Antibody variants against a Bacteroidota arsenate reductase

The target is arsenate reductase (glutaredoxin) from Bacteroidota.

Target sequence: MIKIYHNKQCSKSCAALDFLQEHTIDLQVQEYLEEVPSKAELIEILSQLGLQPLALIRKNEALFLEKFQQLQLTDEEWVEVMLQNPILIERPIVIKDGKAVIGRPLERVIDLFSPRSS

Starting antibody Fv, numbered sequentially along each chain: VH: QVQLQQWGAGLLKPSETLSLTCAVYGGPVSIQYWSWIRQPPGKGLEWIGEIKGPDSILYNPSLKSRVTMSVDTSKNQFSLKVSSVTAADTAVYFCARTDEDDDSMDVWGKGTTVTVSS VL: QSVLTQPPSASGTPGQRVSISCSGSSSNVERNFVWWYQQLPGTAPKLLIFNNDQRPSGVPDRFSGSKSGTSASLAISGLRSEDEADYYCAAFDVRLVMAVFGTGTKVTVL

Structure prediction before any mutation:
């Protein structure tokens, strides 16, 4: 099972999708701006990435700079910020067999298909 | 109002290492993507690569073995090194800010002319 | 490296419309966004069009972009002497995993 959290307005997300479509037939595509992950789903994604929530946030986004940059929030509060403002979630996120990467650069996605990538 | 100022050695001998630096004014270097592009005399533009930080670097595959990019957050600068230069590396080199969504380069440095002697 | 193909030159008289083609492939222009850059002599390129057909703030609406299949086009309506420059298309190529630029078009205002 391979899954991508995709944004069609993002060139790196499109490049990852194109790679995955050429290398697997068992691909799930979630456009997370339209179908926002649940809280439990986002916590699982963070665990699979090995990241704390703030590390997954797009910090150059105007919304972040205007409303959140100065705040000292807990991990759970940062999760809630992303759930309420999914534009803040870094993309693409690619999950293969319980291992996740942020597909920036694309080589991280390619490396998921390496025999030694675990 | 991001502005870029770039500098580096303009005249090199074959086999030397080209080293260029780009200073960022009006915004932090650490939260954005930055690119290097070169233009040989009378020719078109060639993309060298992009960087956001040590874990997010993408190089032109034809140059990857000779190119290193880095970011210095304490100086708010990013840099390019090209090893083992030849006359084919003679060009004007530009630094640029790269949009994280569409990869467009919306702010450019003024360019640094680099000549590799024959 | 895959190179996007443009005509080497285009010309027009003031007030006319000039179009510049950009021919790519399924791995770049068809699947990804196209950008256009204007480069005046002796200067750095300037972003003119992004996301196929969007203009940055400060770019006049007489510049327009379009895309169909593996091809893109930049149109300059109401041509002016200050439009004399080199124009480059660009796109990300998903097979090469890099940005690629067009061969460039020199626009001359007669």
């Amino acid at each position: 099972m391979i899954k991508i959290y995709h944004n069609k307005q993002c060139s790196k997300s499109c490049a990852a999708l194109d790679f995955l479509q050429e290398h697997t037939i068992d691909l799930q595509v979630q456009e997370y701006l339209e179908e926002v992950p649940s809280k439990a789903e986002l916590i699982e994604i963070l665990s699979q990435l090995g990241l704390q929530p703030l590390a997954l946030i797009r910090k150059n986004e105007a919304l972040f700079l205007e409303k959140f940059q100065q705040l000292q929030l807990t991990d759970e509060e940062w999760v809630e910020v992303m759930l309420q403002n999914p534009i803040l979630i870094e993309r693409p996120i690619v999950i293969k067999d319980g291992k996740a990467v942020i597909g920036r650069p694309l080589e991280r996605v390619i490396d998921l298909f390496s025999p030694r990538s675990s | 109002q991001v502005q870029l100022q770039q500098w580096g050695a303009g005249l090199l001998k074959p086999s030397e290492t080209l080293s260029l630096t780009c200073a960022v004014y009006g915004g932090p270097v650490s939260i954005q993507y930055w690119s290097w592009i070169r233009q040989p005399p009378g020719k078109g533009l060639e993309w060298i690569g992009e960087i956001k930080g040590p874990d997010s670097i993408l190089y032109n595959p034809s140059l990857k073995s000779r190119v290193t990019m880095s970011v210095d957050t304490s100086k708010n600068q990013f840099s390019l090194k090209v090893s083992s230069v030849t006359a084919a590396d003679t060009a004007v080199y530009f630094c640029a800010r790269t949009d994280e969504d569409d990869d467009s380069m919306d702010v450019w440095g003024k360019g640094t002319t680099v000549t590799v002697s024959s | 490296q895959s190179v996007l193909t443009q005509p080497p030159s285009a010309s027009g008289t003031p007030g006319q419309r000039v179009s510049i083609s950009c021919s790519g492939s399924s791995s770049n222009v068809e699947r990804n966004f196209v950008w256009w850059y204007q480069q005046l002599p002796g200067t750095a390129p300037k972003l003119l069009i992004f996301n196929n057909d969007q203009r940055p703030s400060g770019v006049p609406d007489r510049f327009s972009g379009s895309k169909s299949g593996t091809s893109a086009s930049l149109a300059i309506s109401g041509l002016r002497s200050e439009d004399e420059a080199d124009y480059y298309c660009a796109a990300f190529d998903v097979r090469l995993v890099m940005a690629v630029f067009g061969t460039g078009t020199k626009v001359t205002v007669l």

All structures and effects on binding here are computed, so they are presumably reasonable estimates but are not measurements.

The first candidate combines VH Asp101Ile and VL Phe92Ser: a far worse predicted binder than the start. VH Asp101 forms salt bridges with target Arg58 and Arg91, while VL Phe92 rests against target Ala15. The variant cannot be placed reliably on the target, so its contacts are unknown. Losing the charge, the ring or both could be responsible, and neither change is kept.

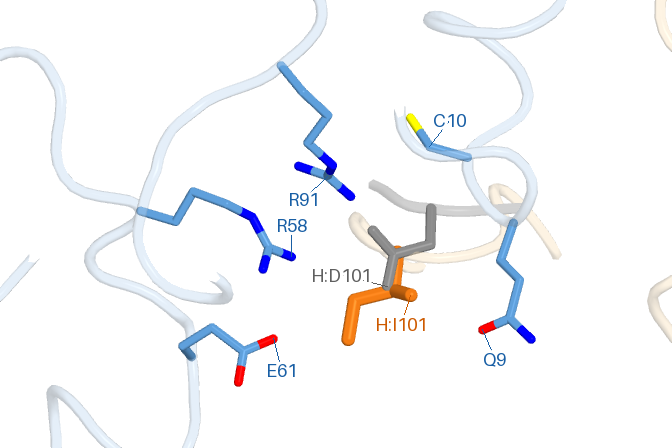
VH Asp101Ile, with the old side chain in gray, the new one in orange and target residues, including Arg58, Glu61 and Arg91, in blue. In every panel, a dashed line is a polar contact in that particular model; a bond that most other predictions lack is treated as absent in the text.

The VH Ile31Trp variant's predicted binding parallels that of the start. Isoleucine lies against target Lys59 and Asn60, whereas tryptophan keeps Lys59 and trades Asn60 for Leu65 and Gln69. The longer reach brings no apparent benefit, so isoleucine stays.

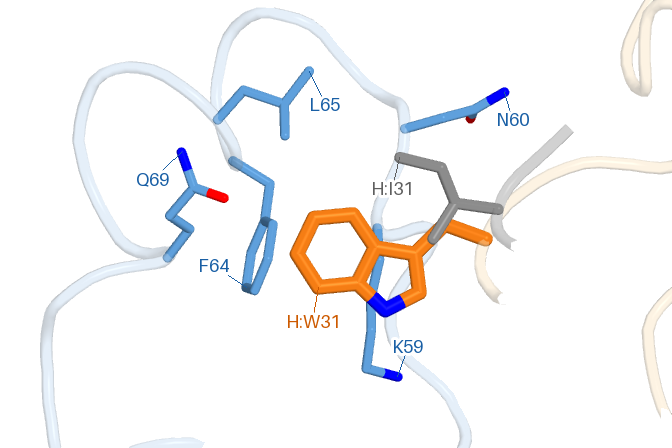
VH Ile31Trp beside target Lys59, Asn60, Leu65 and Gln69.

For VH Asp103Ser, the modelled strength of binding grows. Aspartate makes a hydrogen bond to target Ser11 and a salt bridge with target Lys12. Serine hydrogen-bonds to both and adds a backbone bond to Ser11, while VL gains packing against target Cys14, Glu22 and Leu106. A small neutral group may suit this site because it costs less to strip of water than a carboxylate does. This becomes the best design so far.

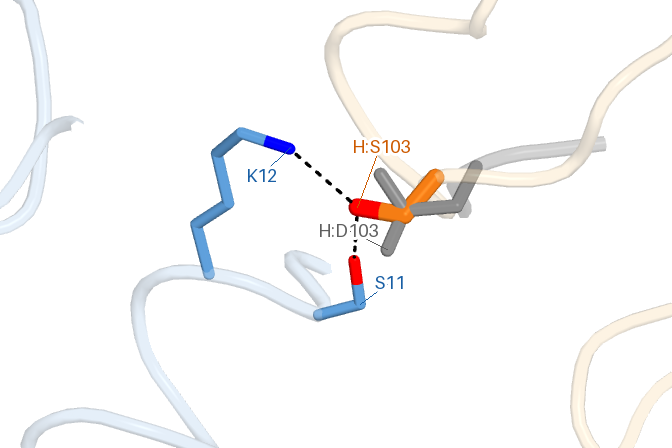
VH Asp103Ser beside target Ser11 and Lys12.

Next is VL Asn32Gln: a far better predicted binder. Asparagine only grazes target Cys14, Ala15 and Asp18. Glutamine, one methylene longer, settles against Ala15 and hydrogen-bonds to Asp18. The extra length probably brings the same amide within useful reach of this target helix. The change is carried forward, although the backbone bond between VH Ser103 and target Ser11 is lost.

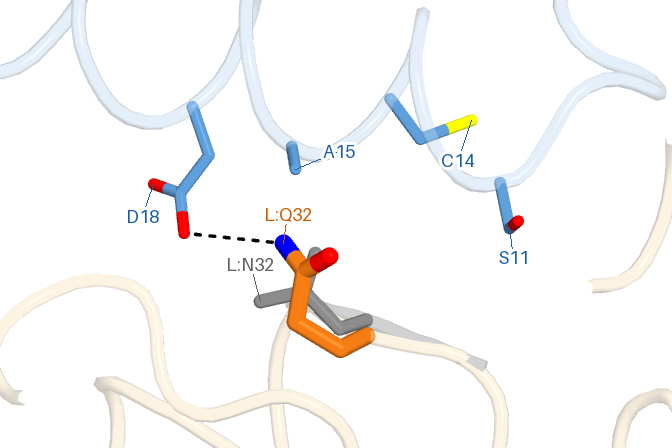
VL Asn32Gln beside target Cys14, Ala15 and Asp18.

The VH Ser103Asn variant's computed binding matches the best design so far. Asparagine keeps the hydrogen bond to target Lys12 but now simply leans on target Ser11. Neighboring VH Asp102 gains a backbone hydrogen bond to that serine, which may compensate. VH Ser103 is retained.

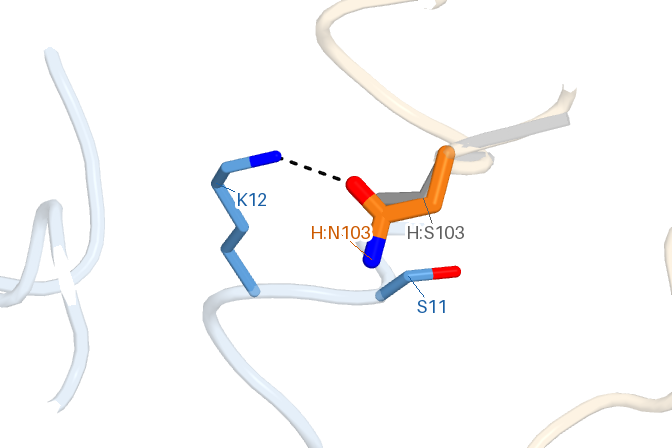
VH Ser103Asn with target Ser11 and Lys12.

With VH Ser103Thr, the expected strength of binding shrinks. Threonine still bonds to target Lys12, but the bond to target Ser11 goes unreplaced, and VL Phe33 loses its packing against target Cys14. Since serine and asparagine both fit, threonine's branch close to the backbone may be the difficulty. Serine stays.

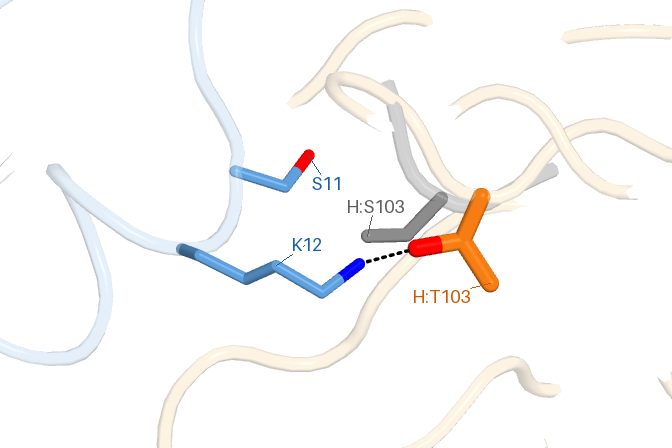
VH Ser103Thr with target Ser11 and Lys12.

VH Ser56Gly gives no change in predicted binding. Serine hydrogen-bonds to the backbone of target Arg104, while glycine merely brushes target Pro105. That bond seems to add little, perhaps because water can replace it. The change is not adopted.

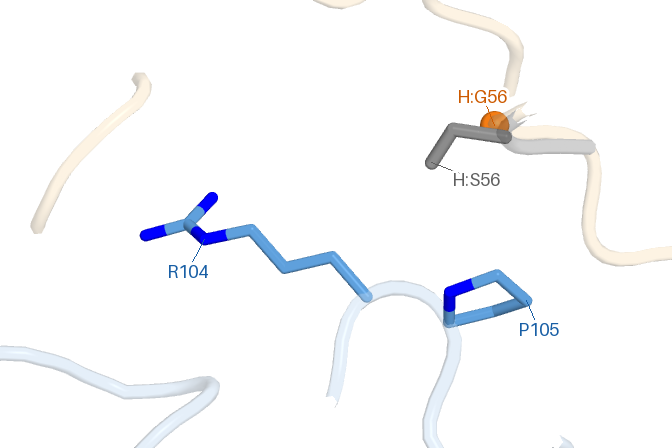
VH Ser56Gly near target Arg104 and Pro105.

The candidate carrying VH Leu58Ser and VH Asp102Ser outperforms the best design so far in modelled binding. Leucine lies against target Pro105 and Glu107, and its replacement keeps the proline contact while hydrogen-bonding to the glutamate. VH position 102 has only marginal contact with target Ser11 before and after. Elsewhere, VH Tyr33 gains packing against target Arg104, while VH Lys64 loses a salt bridge with target Glu107. The new hydrogen bond may help, as may removing a charge from an acidic loop, but the effects cannot be separated. Both changes are carried forward.

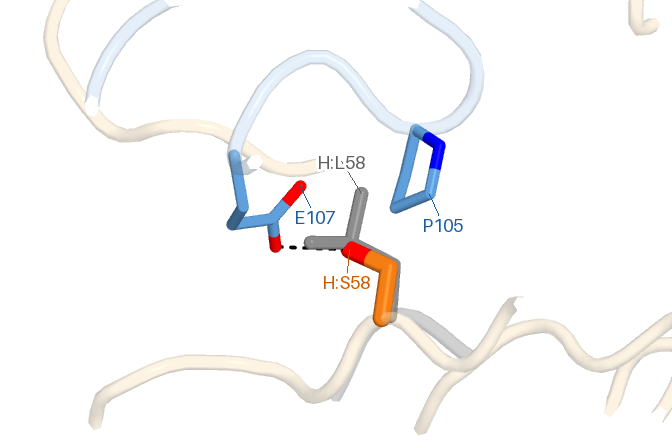
VH Leu58Ser beside target Pro105 and Glu107.

For VH Glu100Tyr, the predicted strength of binding persists. Glutamate forms a salt bridge with target Arg58 but sits near the negative charges of target Glu61 and Glu90. Tyrosine lies against target Arg58, Asn60, Glu90 and Arg104 and hydrogen-bonds to Glu90. Added packing and reduced repulsion at this position may roughly offset the lost salt bridge. Glutamate remains.

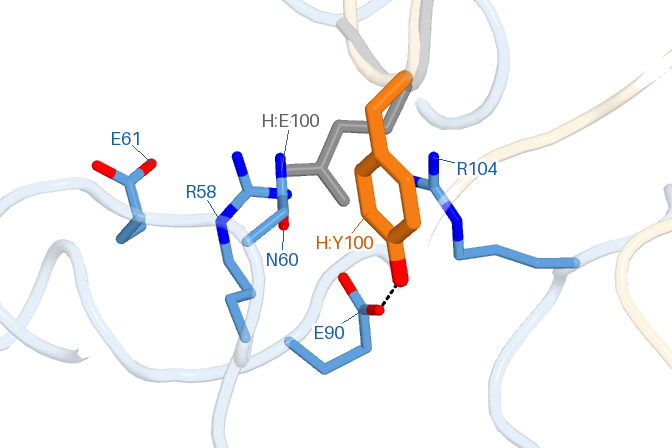
VH Glu100Tyr among target Arg58, Asn60, Glu61, Glu90 and Arg104.

Pairing VH Ile31Leu with VH Gln32His gives no change in computed binding. The contact at position 31 moves from target Asn60 to target Lys59, and histidine, like glutamine, hardly reaches Asn60. Neither change is kept.

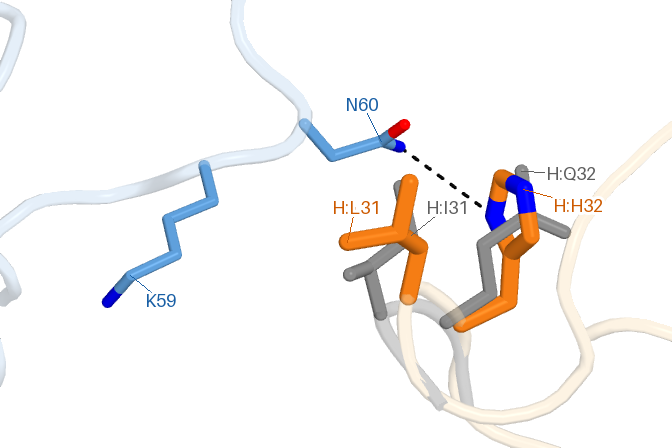
VH Ile31Leu and VH Gln32His near target Lys59 and Asn60.

The VL Phe92Tyr variant's expected binding parallels the best design so far. Both rings sit against target Ala15 and Leu106, and the added hydroxyl finds no bonding partner on the target. A salt bridge appears between VL Arg95 and target Glu22 without evident benefit, so phenylalanine stays.

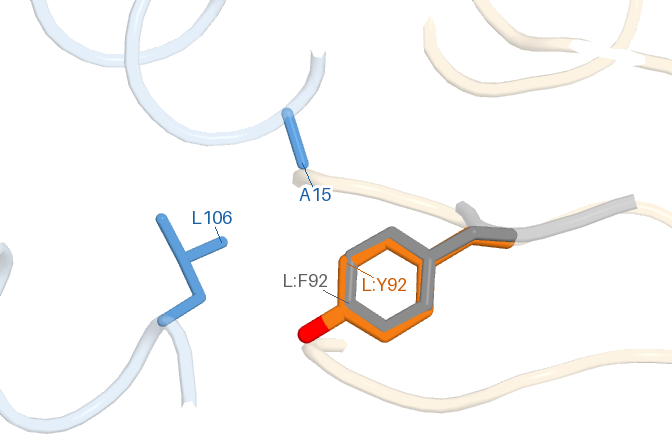
VL Phe92Tyr beside target Ala15 and Leu106.

With VH Tyr33Gln and VL Phe33Leu together, the predicted strength of binding shrinks. The VH tyrosine lies along target Lys12 and Arg104 and hydrogen-bonds to the arginine, whereas glutamine scarcely meets either. The VL leucine keeps the contact with target Ser11 and adds target Cys14. Elsewhere, VH Glu100 switches its salt bridge from target Arg58 to Arg104, and VL Val97 loses its packing against target Leu106. The missing tyrosine contacts are a plausible cause, though either change could contribute. Both are dropped.

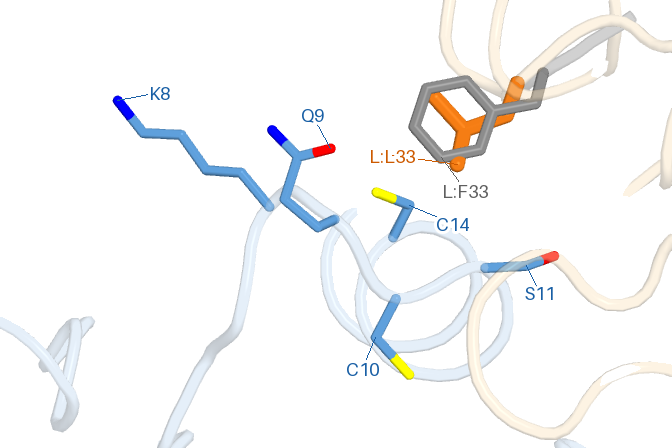
VL Phe33Leu near target Gln9, Cys10, Ser11 and Cys14.

Next come VH Ile31Ser and VH Tyr59Lys: no change in modelled binding. Position 31 exchanges packing against target Asn60 for a backbone hydrogen bond to it, and position 59 stays at the fringe of target Glu107 with either side chain. The best design so far is unaltered.

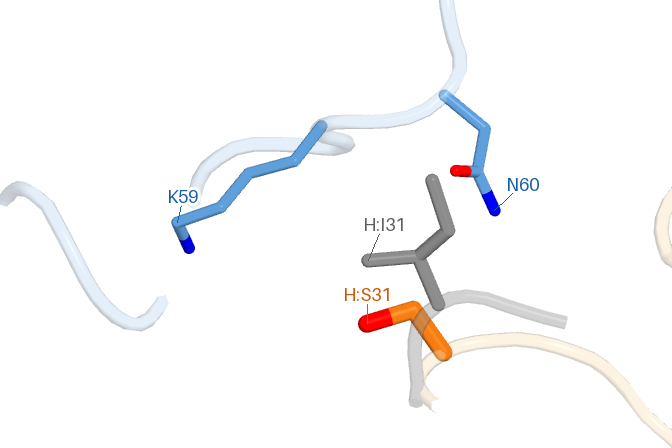
VH Ile31Ser near target Lys59 and Asn60.

The VL Ser26Lys variant's predicted binding is level with the best design so far. Serine only skims target Asp18, while lysine reaches target Glu22 to form a salt bridge. Charge pairs exposed to water often contribute little, which may apply here. Serine is retained.

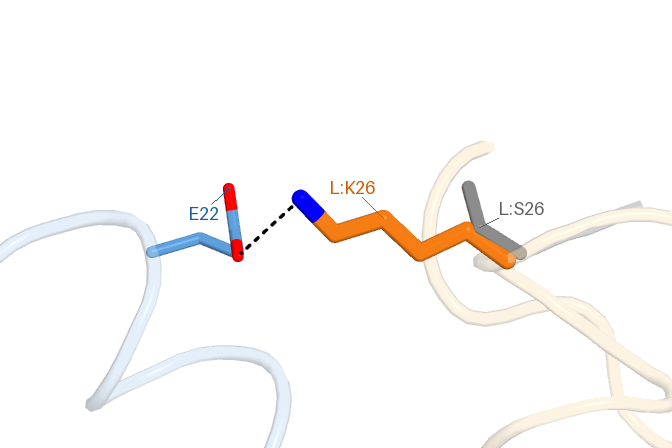
VL Ser26Lys with target Glu22.

For VH Tyr33Glu, the computed strength of binding holds steady. Glutamate replaces tyrosine's packing and hydrogen bond with salt bridges to the same target residues, Lys12 and Arg104. This suggests that either a polar aromatic ring or a negative charge can engage this basic pair, which the neutral glutamine in the earlier double change hardly did. Tyrosine stays.

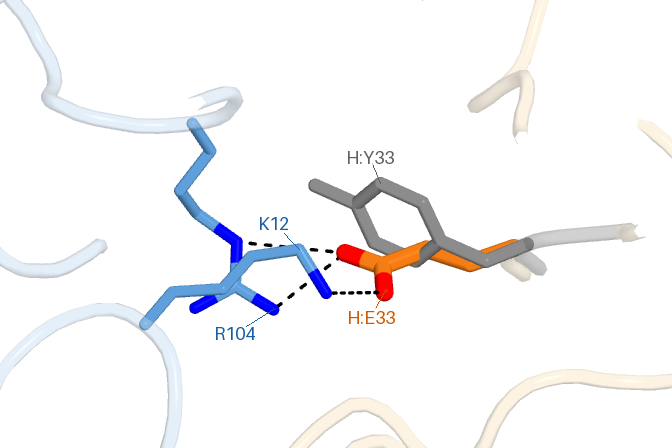
VH Tyr33Glu beside target Lys12 and Arg104.

The best design overall carries VH Leu58Ser, VH Asp102Ser, VH Asp103Ser and VL Asn32Gln. It is predicted to bind far better than the start, and its interface is modelled with confidence.

Final sequence: VH: QVQLQQWGAGLLKPSETLSLTCAVYGGPVSIQYWSWIRQPPGKGLEWIGEIKGPDSISYNPSLKSRVTMSVDTSKNQFSLKVSSVTAADTAVYFCARTDEDSSSMDVWGKGTTVTVSS VL: QSVLTQPPSASGTPGQRVSISCSGSSSNVERQFVWWYQQLPGTAPKLLIFNNDQRPSGVPDRFSGSKSGTSASLAISGLRSEDEADYYCAAFDVRLVMAVFGTGTKVTVL

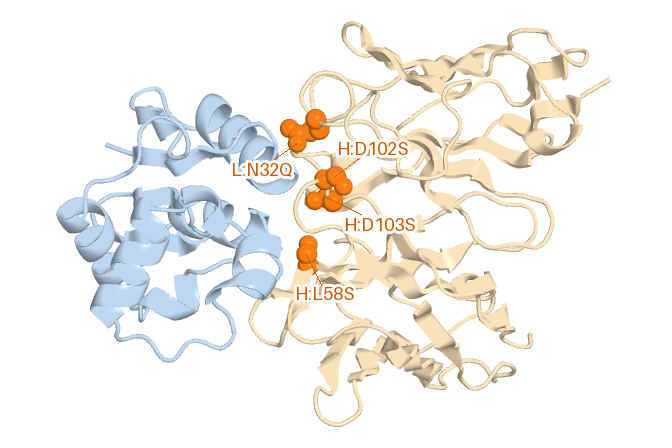
The final complex, with the target in pale blue, the binder in pale orange and the side chains that differ from the start as orange spheres.

The predictions favor a binder whose VL fits closely against the target helix bearing Ala15 and Asp18. Glutamine at VL 32 gives the clearest gain. Around it, phenylalanine or tyrosine at VL 92 and valines at VL 94 and 97 cover target Ala15, Phe19, Leu106 and Ile110, while VL Arg31 pairs with target Asp18 and Glu22.

On VH, they favor serine or asparagine at 103, facing target Ser11 and Lys12, and tyrosine or glutamate at 33, facing target Lys12 and Arg104. Acidic side chains meet the target's positive charges, with VH Glu50 at target Lys12 and VH Asp101 at target Arg58 and Arg91. Serines at VH 58 and 102 are favored as a pair. The changes tried at VH 31, 32, 56, 59 and 100 and at VL 26 make little predicted difference.

The predictions argue against aspartate or threonine at VH 103 and the shorter asparagine at VL 32. They also disfavor removing the VH Asp101 charge together with the VL Phe92 ring, or combining VH Tyr33Gln with VL Phe33Leu. An extra salt bridge or a larger side chain does not by itself improve predicted binding.